# Mutating a nanobody against prophage P1 protein 11

The starting design is a 118-residue nanobody modelled against prophage P1 protein 11, a phage transcription regulator from Bacilli. Every structure and outcome here is a computer prediction, untested by experiment.

Target sequence: MNHSELIVNRMYEYMREQNITLNRLADLSGITASTLSNIVNRNSVPKADTLYKICIGLNISLTEFFNFPPYNEVKKD

Starting nanobody: QVKLEESGGGLVQAGGSLRLSCAASGSTSSILFVGWFRQAPGKEREFVADINWLSGKKYYADSVKGRFTIYRDNYKNTVYLQMNSLKPEDTAVYYCNAFAPRGQLDYWGQGTQVTVSS

This is the structural model for those sequences.
Amino acid sequence: MNHSELIVNRMYEYMREQNITLNRLADLSGITASTLSNIVNRNSVPKADTLYKICIGLNISLTEFFNFPPYNEVKKD
Amino acid sequence: QVKLEESGGGLVQAGGSLRLSCAASGSTSSILFVGWFRQAPGKEREFVADINWLSGKKYYADSVKGRFTIYRDNYKNTVYLQMNSLKPEDTAVYYCNAFAPRGQLDYWGQGTQVTVSS
């Protein structure tokens, strides 16, 4: 699973918990519906400032959003 | 690309139990949630429960918590809704739903009637 899929799936987990649509999240985040739709449908990782706005819309911190593997760990060799 | 076949609905007395099944066919690699919505006459379709297809995390509407259990059979690509302590207000058509984030695709079954008599 690539990074964009990990992020999109995490976003939908919070949306499911709050029972909100993608369009509603865009409104709450202060970003356009097309911006959010592109994040979901394209194989690209959104920038940190966009992720911050999404987290505002979800009423969570960036830290909580990324509190899952691989983002909450450091691989050692 | 995903087809959903529902079964298990019927007539039951209040306090009784039913188990709904939803068999998914096709590719499930794009699916994130599989679960159930219901619609009573004159009301909007409402969320009942779903399961995250990847993590197994389960989500329930407040009205069914403690009475309904959703679970998955990995070998059959089938999701079950065990409904216990049924009440007349649970009477509705129950729809299986599968959701894929990419393309924002919802797949729906045809619905199965659950009727709870007092």

Numbering runs sequentially along each chain, without an antibody numbering scheme. All three binding loops meet the target. Leu32 and Phe33 of CDR1 lie against a target helix bearing Asn9, Tyr12 and Arg16. In CDR2, Asp50 and Tyr59 meet target Arg16, and Asn52 hydrogen-bonds to target Glu13. In CDR3, Phe99 and Pro101 rest on target Tyr12, while Gly103 and Gln104 reach target Asn41.

Each mutant is made from, and compared with, the best design so far, called the baseline.

## Phe33 to Tyr, Gln104 to Gly

Q: Phe33 packs against the target's Tyr12 and Arg16, while Gln104 touches Leu22 and hydrogen-bonds to Asn41. What is the expected effect of these mutations?

A: Binding is expected to diminish greatly, with no reliable pose. The added hydroxyl may not fit, or Gln104's contacts may be missed; the pair leaves this open.

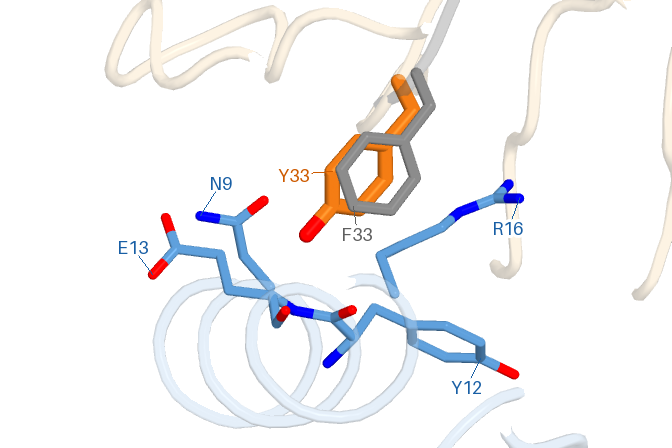
Phe33 to Tyr beside target Asn9, Tyr12, Glu13 and Arg16, with the old side chain gray, the new one orange and target residues blue. These views use one predicted model apiece and draw its polar contacts as dashes; a bond that most other predictions lack is treated as absent in the text.

## Leu54 to Asn, Tyr59 to Leu

Q: In CDR2, Leu54 grazes the target's Met1 and Asn9, and Tyr59 lies against Arg16. Is there any predicted binding penalty?

A: None; the model gives a bonus, and both mutations enter the baseline. Asn54 stays peripheral, Leu59 touches target Arg16 and Glu17, and the binder's Lys57 gains a salt bridge to Glu17. That charge pair may explain the gain, though neither mutation can be credited alone.

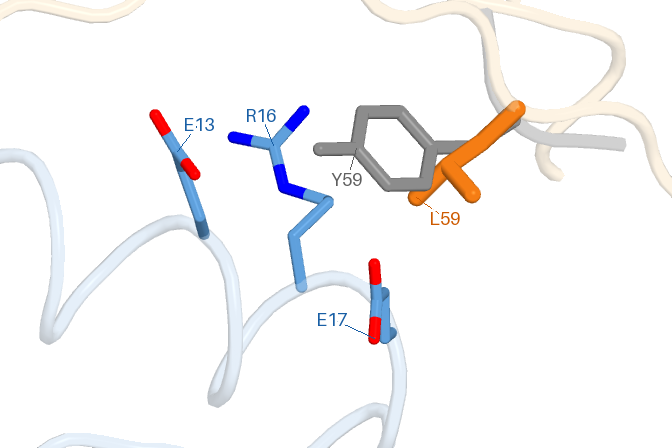
Tyr59 to Leu beside target Glu13, Arg16 and Glu17.

## Arg102 to Pro

Q: Arg102 in CDR3 hydrogen-bonds to the target's Asn43 and to the backbone of Asn41. Does proline make the modelled association less stable?

A: Yes, much less, and the binder cannot be placed with confidence. Proline donates no hydrogen bonds and, following Pro101, probably restricts the loop's shape.

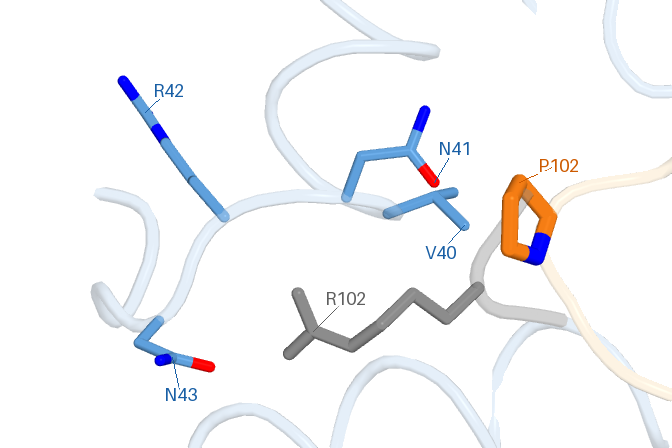
Arg102 to Pro, overlaid on the earlier pose, with target Val40, Asn41, Arg42 and Asn43.

## Leu32 to Asp

Q: Say we put aspartate in place of Leu32, which rests on the target's Asn9. Gain, loss or no real change?

A: A large predicted loss, with no dependable pose. A carboxylate may be costly to shield from water here, against a helix that already carries acidic residues.

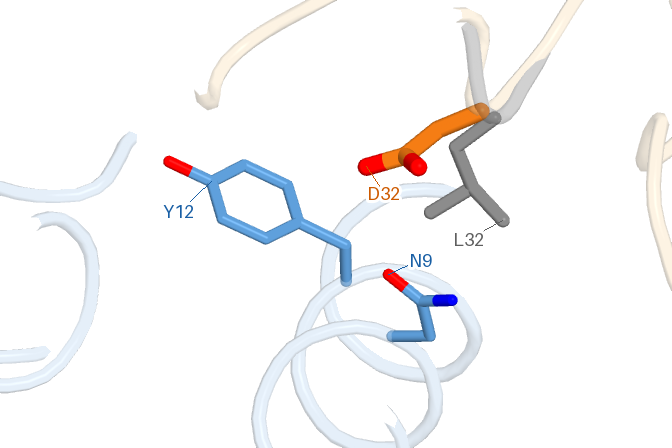
Leu32 to Asp, overlaid on the earlier pose, with target Asn9 and Tyr12.

## Pro101 to Ile, Gly103 to Lys

Q: Pro101 sits against the target's Tyr12, and the Gly103 backbone hydrogen-bonds to Asn41. How does this mutant compare with the baseline?

A: Its predicted affinity falls far short, and its placement is uncertain. Proline fixes a bend and glycine permits tight turns, so either replacement could distort CDR3.

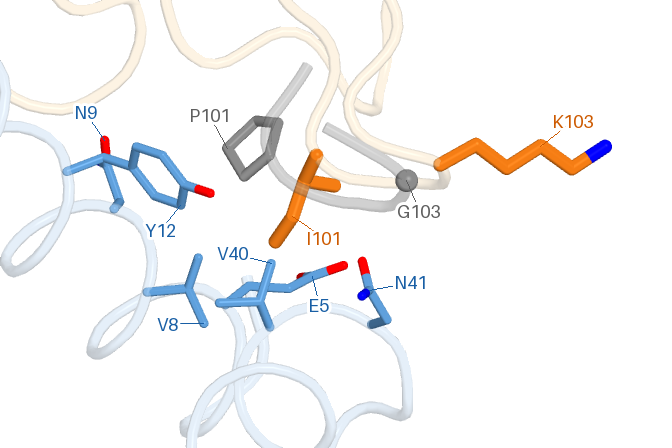
Pro101 to Ile and Gly103 to Lys, with target Glu5, Val8, Asn9, Tyr12, Val40 and Asn41.

## Phe99 to Met, Gly103 to Tyr, Gln104 to Phe

Q: Phe99 touches the target's Tyr12, Gly103 and Gln104 hydrogen-bond to Asn41, and Gln104 also meets Leu22. What effect is expected?

A: Binding is expected to weaken sharply. Met99 still meets target Tyr12, Tyr103 leans on Asn41, and Phe104 spreads across Leu22, Ser37, Val40 and Asn41. The binder's Arg102 gains bonds to target Ser4 and the Val40 backbone. These additions apparently cannot offset losing the Phe99 ring or the bonds from 103 and 104.

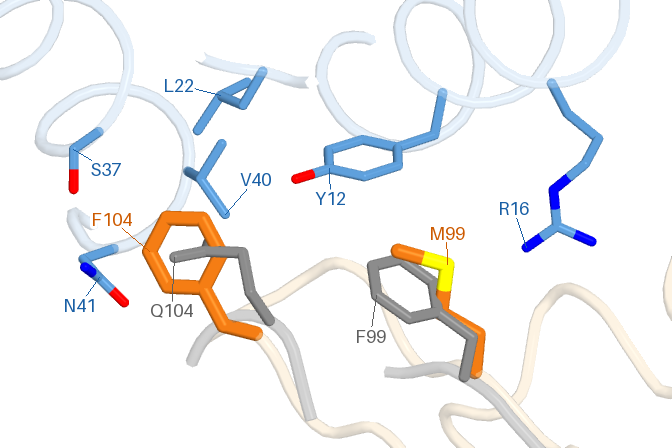
Gln104 to Phe and Phe99 to Met, with target Tyr12, Arg16, Leu22, Ser37, Val40 and Asn41.

## Leu59 to Val, Arg102 to Leu, Gly103 to Thr

Q: Leu59 covers the target's Arg16 and Glu17, Arg102 bonds to Asn41 and Asn43, and Gly103 bonds to Asn41. Any predicted penalty?

A: Yes, a heavy one. Val59 reaches only target Glu17, Leu102 turns to Glu5 and Val8, and Thr103 makes no lasting contact. The binder's Gln104 switches its hydrogen bond from target Asn41 to Tyr12. Losing the loop's hold on Asn41 is a plausible cause.

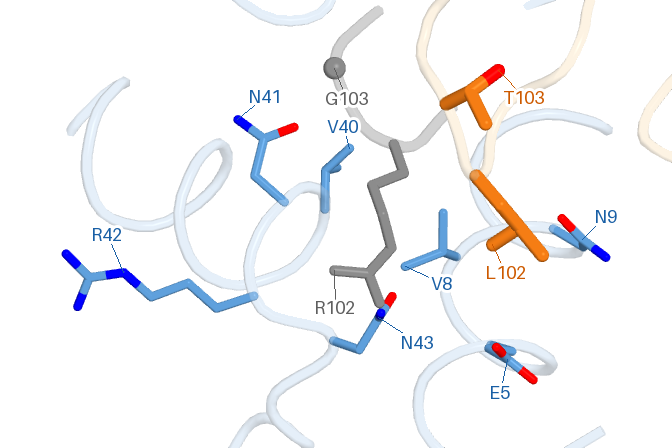
Arg102 to Leu and Gly103 to Thr, with target Glu5, Val8, Asn9, Val40, Asn41, Arg42 and Asn43.

## Lys57 to Arg, Gly103 to Arg, Gln104 to Gly

Q: Lys57 pairs with the target's Glu17, Gly103 and Gln104 bond to Asn41, and Gln104 also touches Leu22. Does the modelled association become less stable?

A: Yes, far less, leaving no trustworthy pose. Arg57 preserves the charge, so the CDR3 mutations seem likelier causes, though none is isolated.

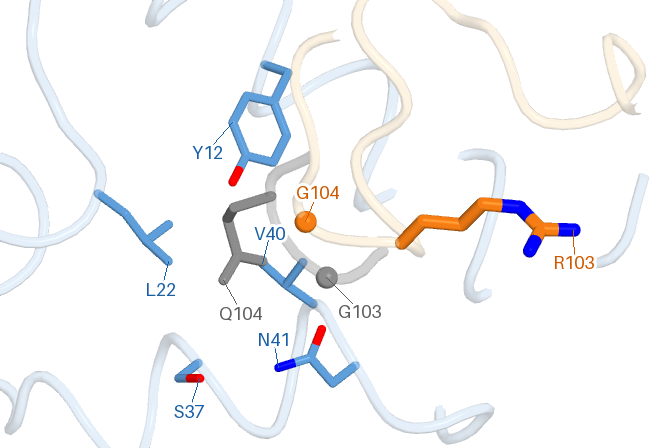
Gln104 to Gly and Gly103 to Arg, with target Tyr12, Leu22, Ser37, Val40 and Asn41.

## Leu32 to Ala

Q: Say we put alanine in place of Leu32, which lies against the target's Asn9. Gain, loss or no real change?

A: A predicted gain, and Ala32 joins the baseline. It only brushes target Asn9, but the binder's Asn52 now hydrogen-bonds to that residue, while Ser55 bonds to target Glu13 and Phe33 packs against it. A smaller side chain probably lets its neighbours settle closer, without the charge that aspartate brings.

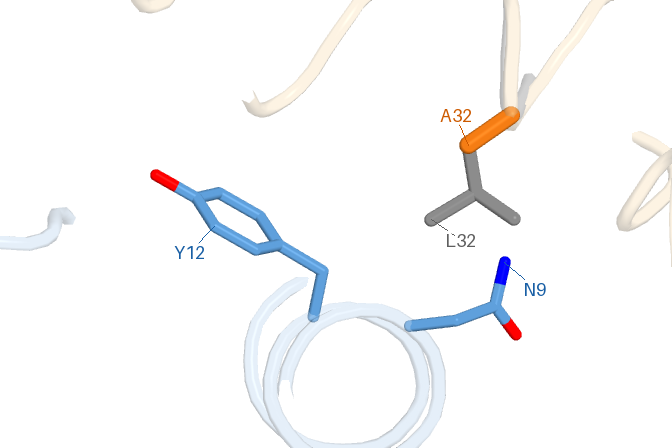
Leu32 to Ala beside target Asn9 and Tyr12.

## Asn54 to Leu, Ser55 to Thr, Leu59 to Tyr

Q: Asn54 touches the target's Met1, Ser55 hydrogen-bonds to Glu13, and Leu59 covers Arg16 and Glu17. How does this mutant's predicted affinity compare?

A: It falls well below the baseline. Leu54 meets target Met1 and Asn9, Thr55 keeps the Glu13 bond, and Tyr59 touches only Glu17. The binder's Lys57 loses its Glu13 contact and its Glu17 salt bridge. That bridge appears when Asn54 and Leu59 arrive and vanishes when they leave, suggesting that one or both support it.

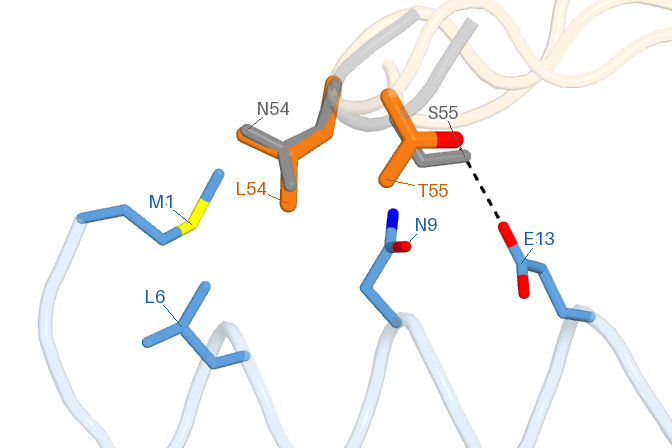
Asn54 to Leu and Ser55 to Thr, with target Met1, Leu6, Asn9 and Glu13.

## Arg102 to Lys, Gln104 to Glu

Q: Arg102 hydrogen-bonds to the target's Asn41 and Asn43, while Gln104 bonds to Asn41 and touches Leu22. What is the expected effect?

A: Binding is expected to diminish. Lys102 merely rests on target Asn41, Glu104 bonds to Tyr12 instead, and the binder's Leu59 leaves target Arg16. The new bond seemingly fails to repay what is lost.

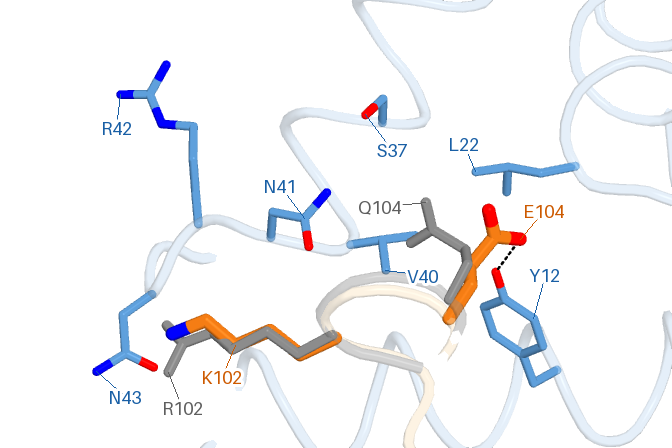
Gln104 to Glu and Arg102 to Lys, with target Tyr12, Leu22, Ser37, Val40, Asn41, Arg42 and Asn43.

## Ala100 to Val, Arg102 to Lys, Gln104 to Glu

Q: Ala100 has no consistent target contact, Arg102 bonds to the target's Asn41 and Asn43, and Gln104 meets Asn41 and Leu22. Any predicted penalty?

A: No, a bonus, and all three mutations enter the baseline. Lys102 rests on target Asn41, while Glu104 bonds to Tyr12 and now also packs against Tyr12 and Leu22. Val100 is the only difference from the previous mutant, so it makes this combination work. It has no regular target contact itself, but its branched side chain may brace the loop.

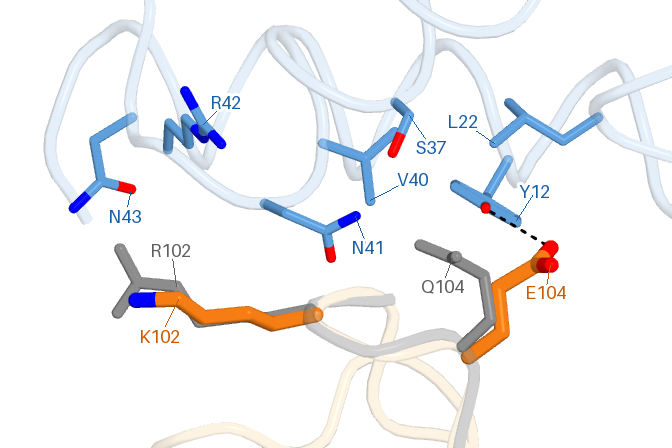
Gln104 to Glu and Arg102 to Lys, with target Tyr12, Leu22, Ser37, Val40, Asn41, Arg42 and Asn43.

## Phe33 to Met, Pro101 to Val

Q: Phe33 spans the target's Tyr12, Glu13 and Arg16, and Pro101 lies on Val8 and Tyr12. Does the modelled association become less stable?

A: Yes, markedly, and no convincing pose emerges. Both replacements are hydrophobic, which suggests that the shape or rigidity of at least one ring matters.

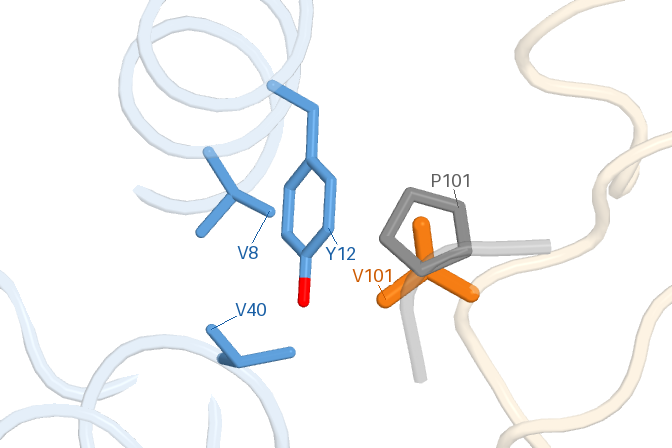
Pro101 to Val, overlaid on the earlier pose, with target Val8, Tyr12 and Val40.

## Asp50 to Ser, Glu104 to Leu

Q: Asp50 forms a salt bridge with the target's Arg16, while Glu104 bonds to Tyr12 and touches Leu22. Say we make both mutations: gain, loss or no real change?

A: A steep predicted loss, with the pose unresolved. Serine cannot form the salt bridge, nor leucine the hydrogen bond, and either could be responsible.

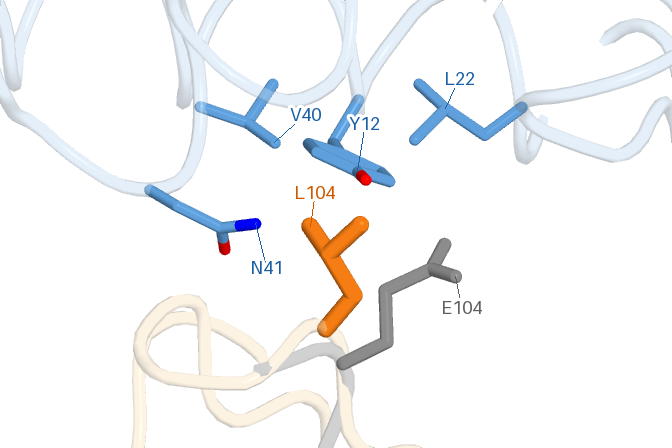
Glu104 to Leu beside target Tyr12, Leu22, Val40 and Asn41.

## Phe33 to Asn

Q: Phe33 lies across the target's Tyr12, Glu13 and Arg16. How does the asparagine mutant compare in predicted affinity?

A: It trails the baseline by far and finds no reliable pose. A small polar amide probably cannot replace the ring's broad contact with the helix.

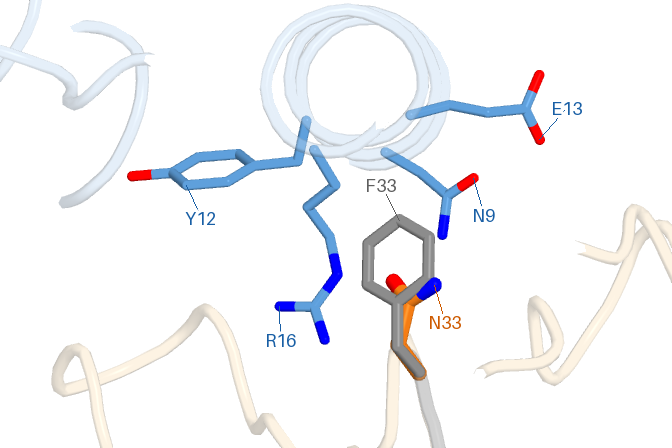
Phe33 to Asn, overlaid on the earlier pose, with target Asn9, Tyr12, Glu13 and Arg16.

## Phe99 to Leu

Q: Phe99 rests against the target's Tyr12. What effect is expected from leucine?

A: Much weaker binding is expected. Leu99 touches target Tyr12 and Arg16, but the binder's Ser55 and Lys57 lose their contacts with target Glu13 and Glu17, and Lys57 approaches the like-charged target Arg10. The aromatic ring may help set the whole binder's position.

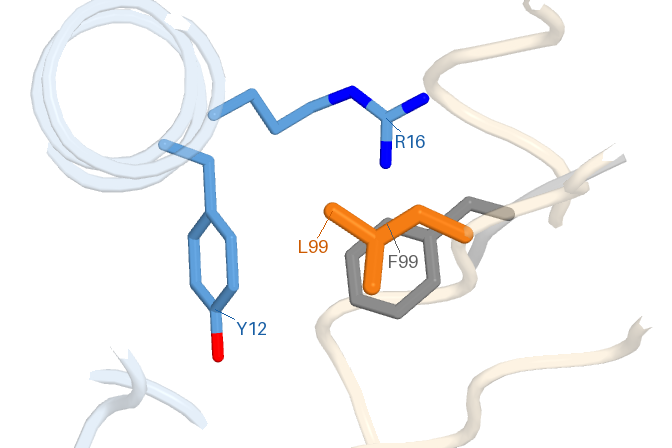
Phe99 to Leu beside target Tyr12 and Arg16.

## Phe99 to Met

Q: Any predicted penalty if methionine takes Phe99's place against the target's Tyr12?

A: Yes, a large one. Met99 keeps that contact, but the binder's Glu104 loses both its bond to Tyr12 and its packing there. As with leucine, the damage appears elsewhere, suggesting that the ring organizes other contacts.

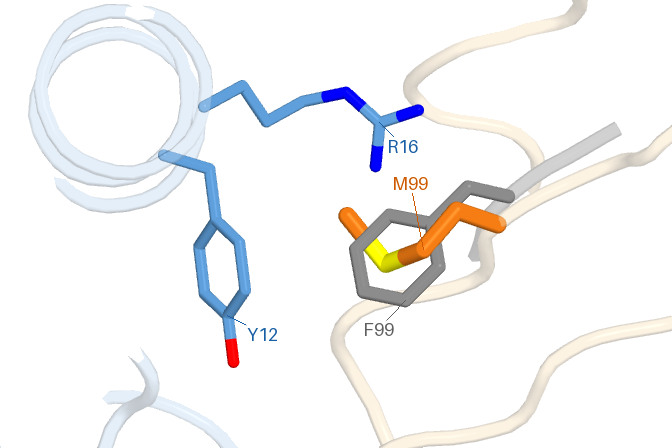
Phe99 to Met beside target Tyr12 and Arg16.

## Glu104 to Lys

Q: Glu104 hydrogen-bonds to the target's Tyr12 and packs against Tyr12 and Leu22. Does lysine make the modelled association less stable?

A: Yes, far less. Lys104 only skims target Tyr12, Leu22 and Ser37, although the binder's Phe99 gains contact with target Arg16. Unlike glutamate or glutamine, lysine's charged tip cannot accept a hydrogen bond, which probably matters here.

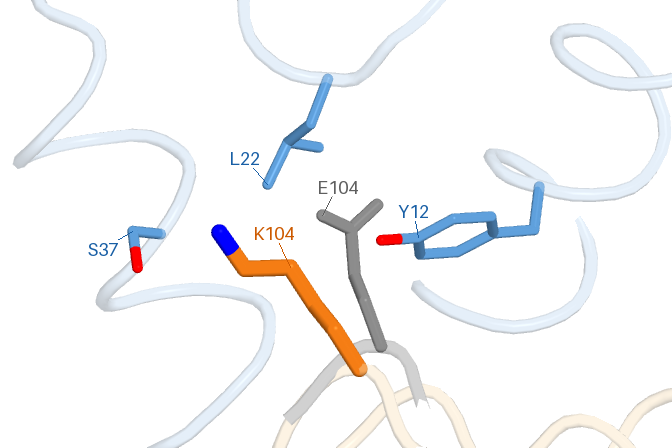
Glu104 to Lys beside target Tyr12, Leu22 and Ser37.

## The resulting design and what the target wants

The best design carries Leu32 to Ala, Leu54 to Asn, Tyr59 to Leu, Ala100 to Val, Arg102 to Lys and Gln104 to Glu. It is predicted to bind far better than the start, with moderate confidence in the interface.

Final nanobody: QVKLEESGGGLVQAGGSLRLSCAASGSTSSIAFVGWFRQAPGKEREFVADINWNSGKKLYADSVKGRFTIYRDNYKNTVYLQMNSLKPEDTAVYYCNAFVPKGELDYWGQGTQVTVSS

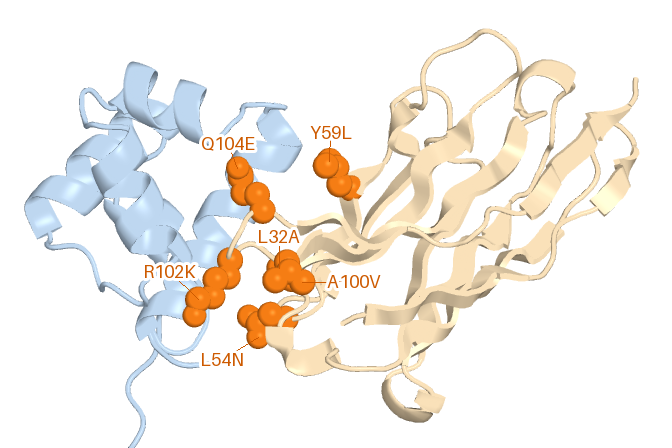
The whole final complex, with the target pale blue, the binder pale orange and side chains that differ from the start as orange spheres.

The predictions favor rings around the target's Tyr12: phenylalanine at binder positions 33 and 99, and probably proline at 101. Position 32 does best small and uncharged.

Along the same helix, they favor complementary polar partners: binder Asp50 for target Arg16, Lys57 for Glu17, and Asn52 and Ser55 for Glu13, with Asn52 also reaching Asn9. Binder Asn54 and Leu59 are favored as a pair.

In CDR3, they favor Gly103, whose backbone bonds to target Asn41, although it is only ever replaced alongside other residues. Position 104 appears to need a hydrogen-bond acceptor, and Glu104 with Lys102 helps when Val100 accompanies them.

The predictions argue against aspartate at 32, asparagine at 33, leucine or methionine at 99, proline at 102 and lysine at 104. They also caution against adding bulk to CDR3 at the expense of its hydrogen bonds.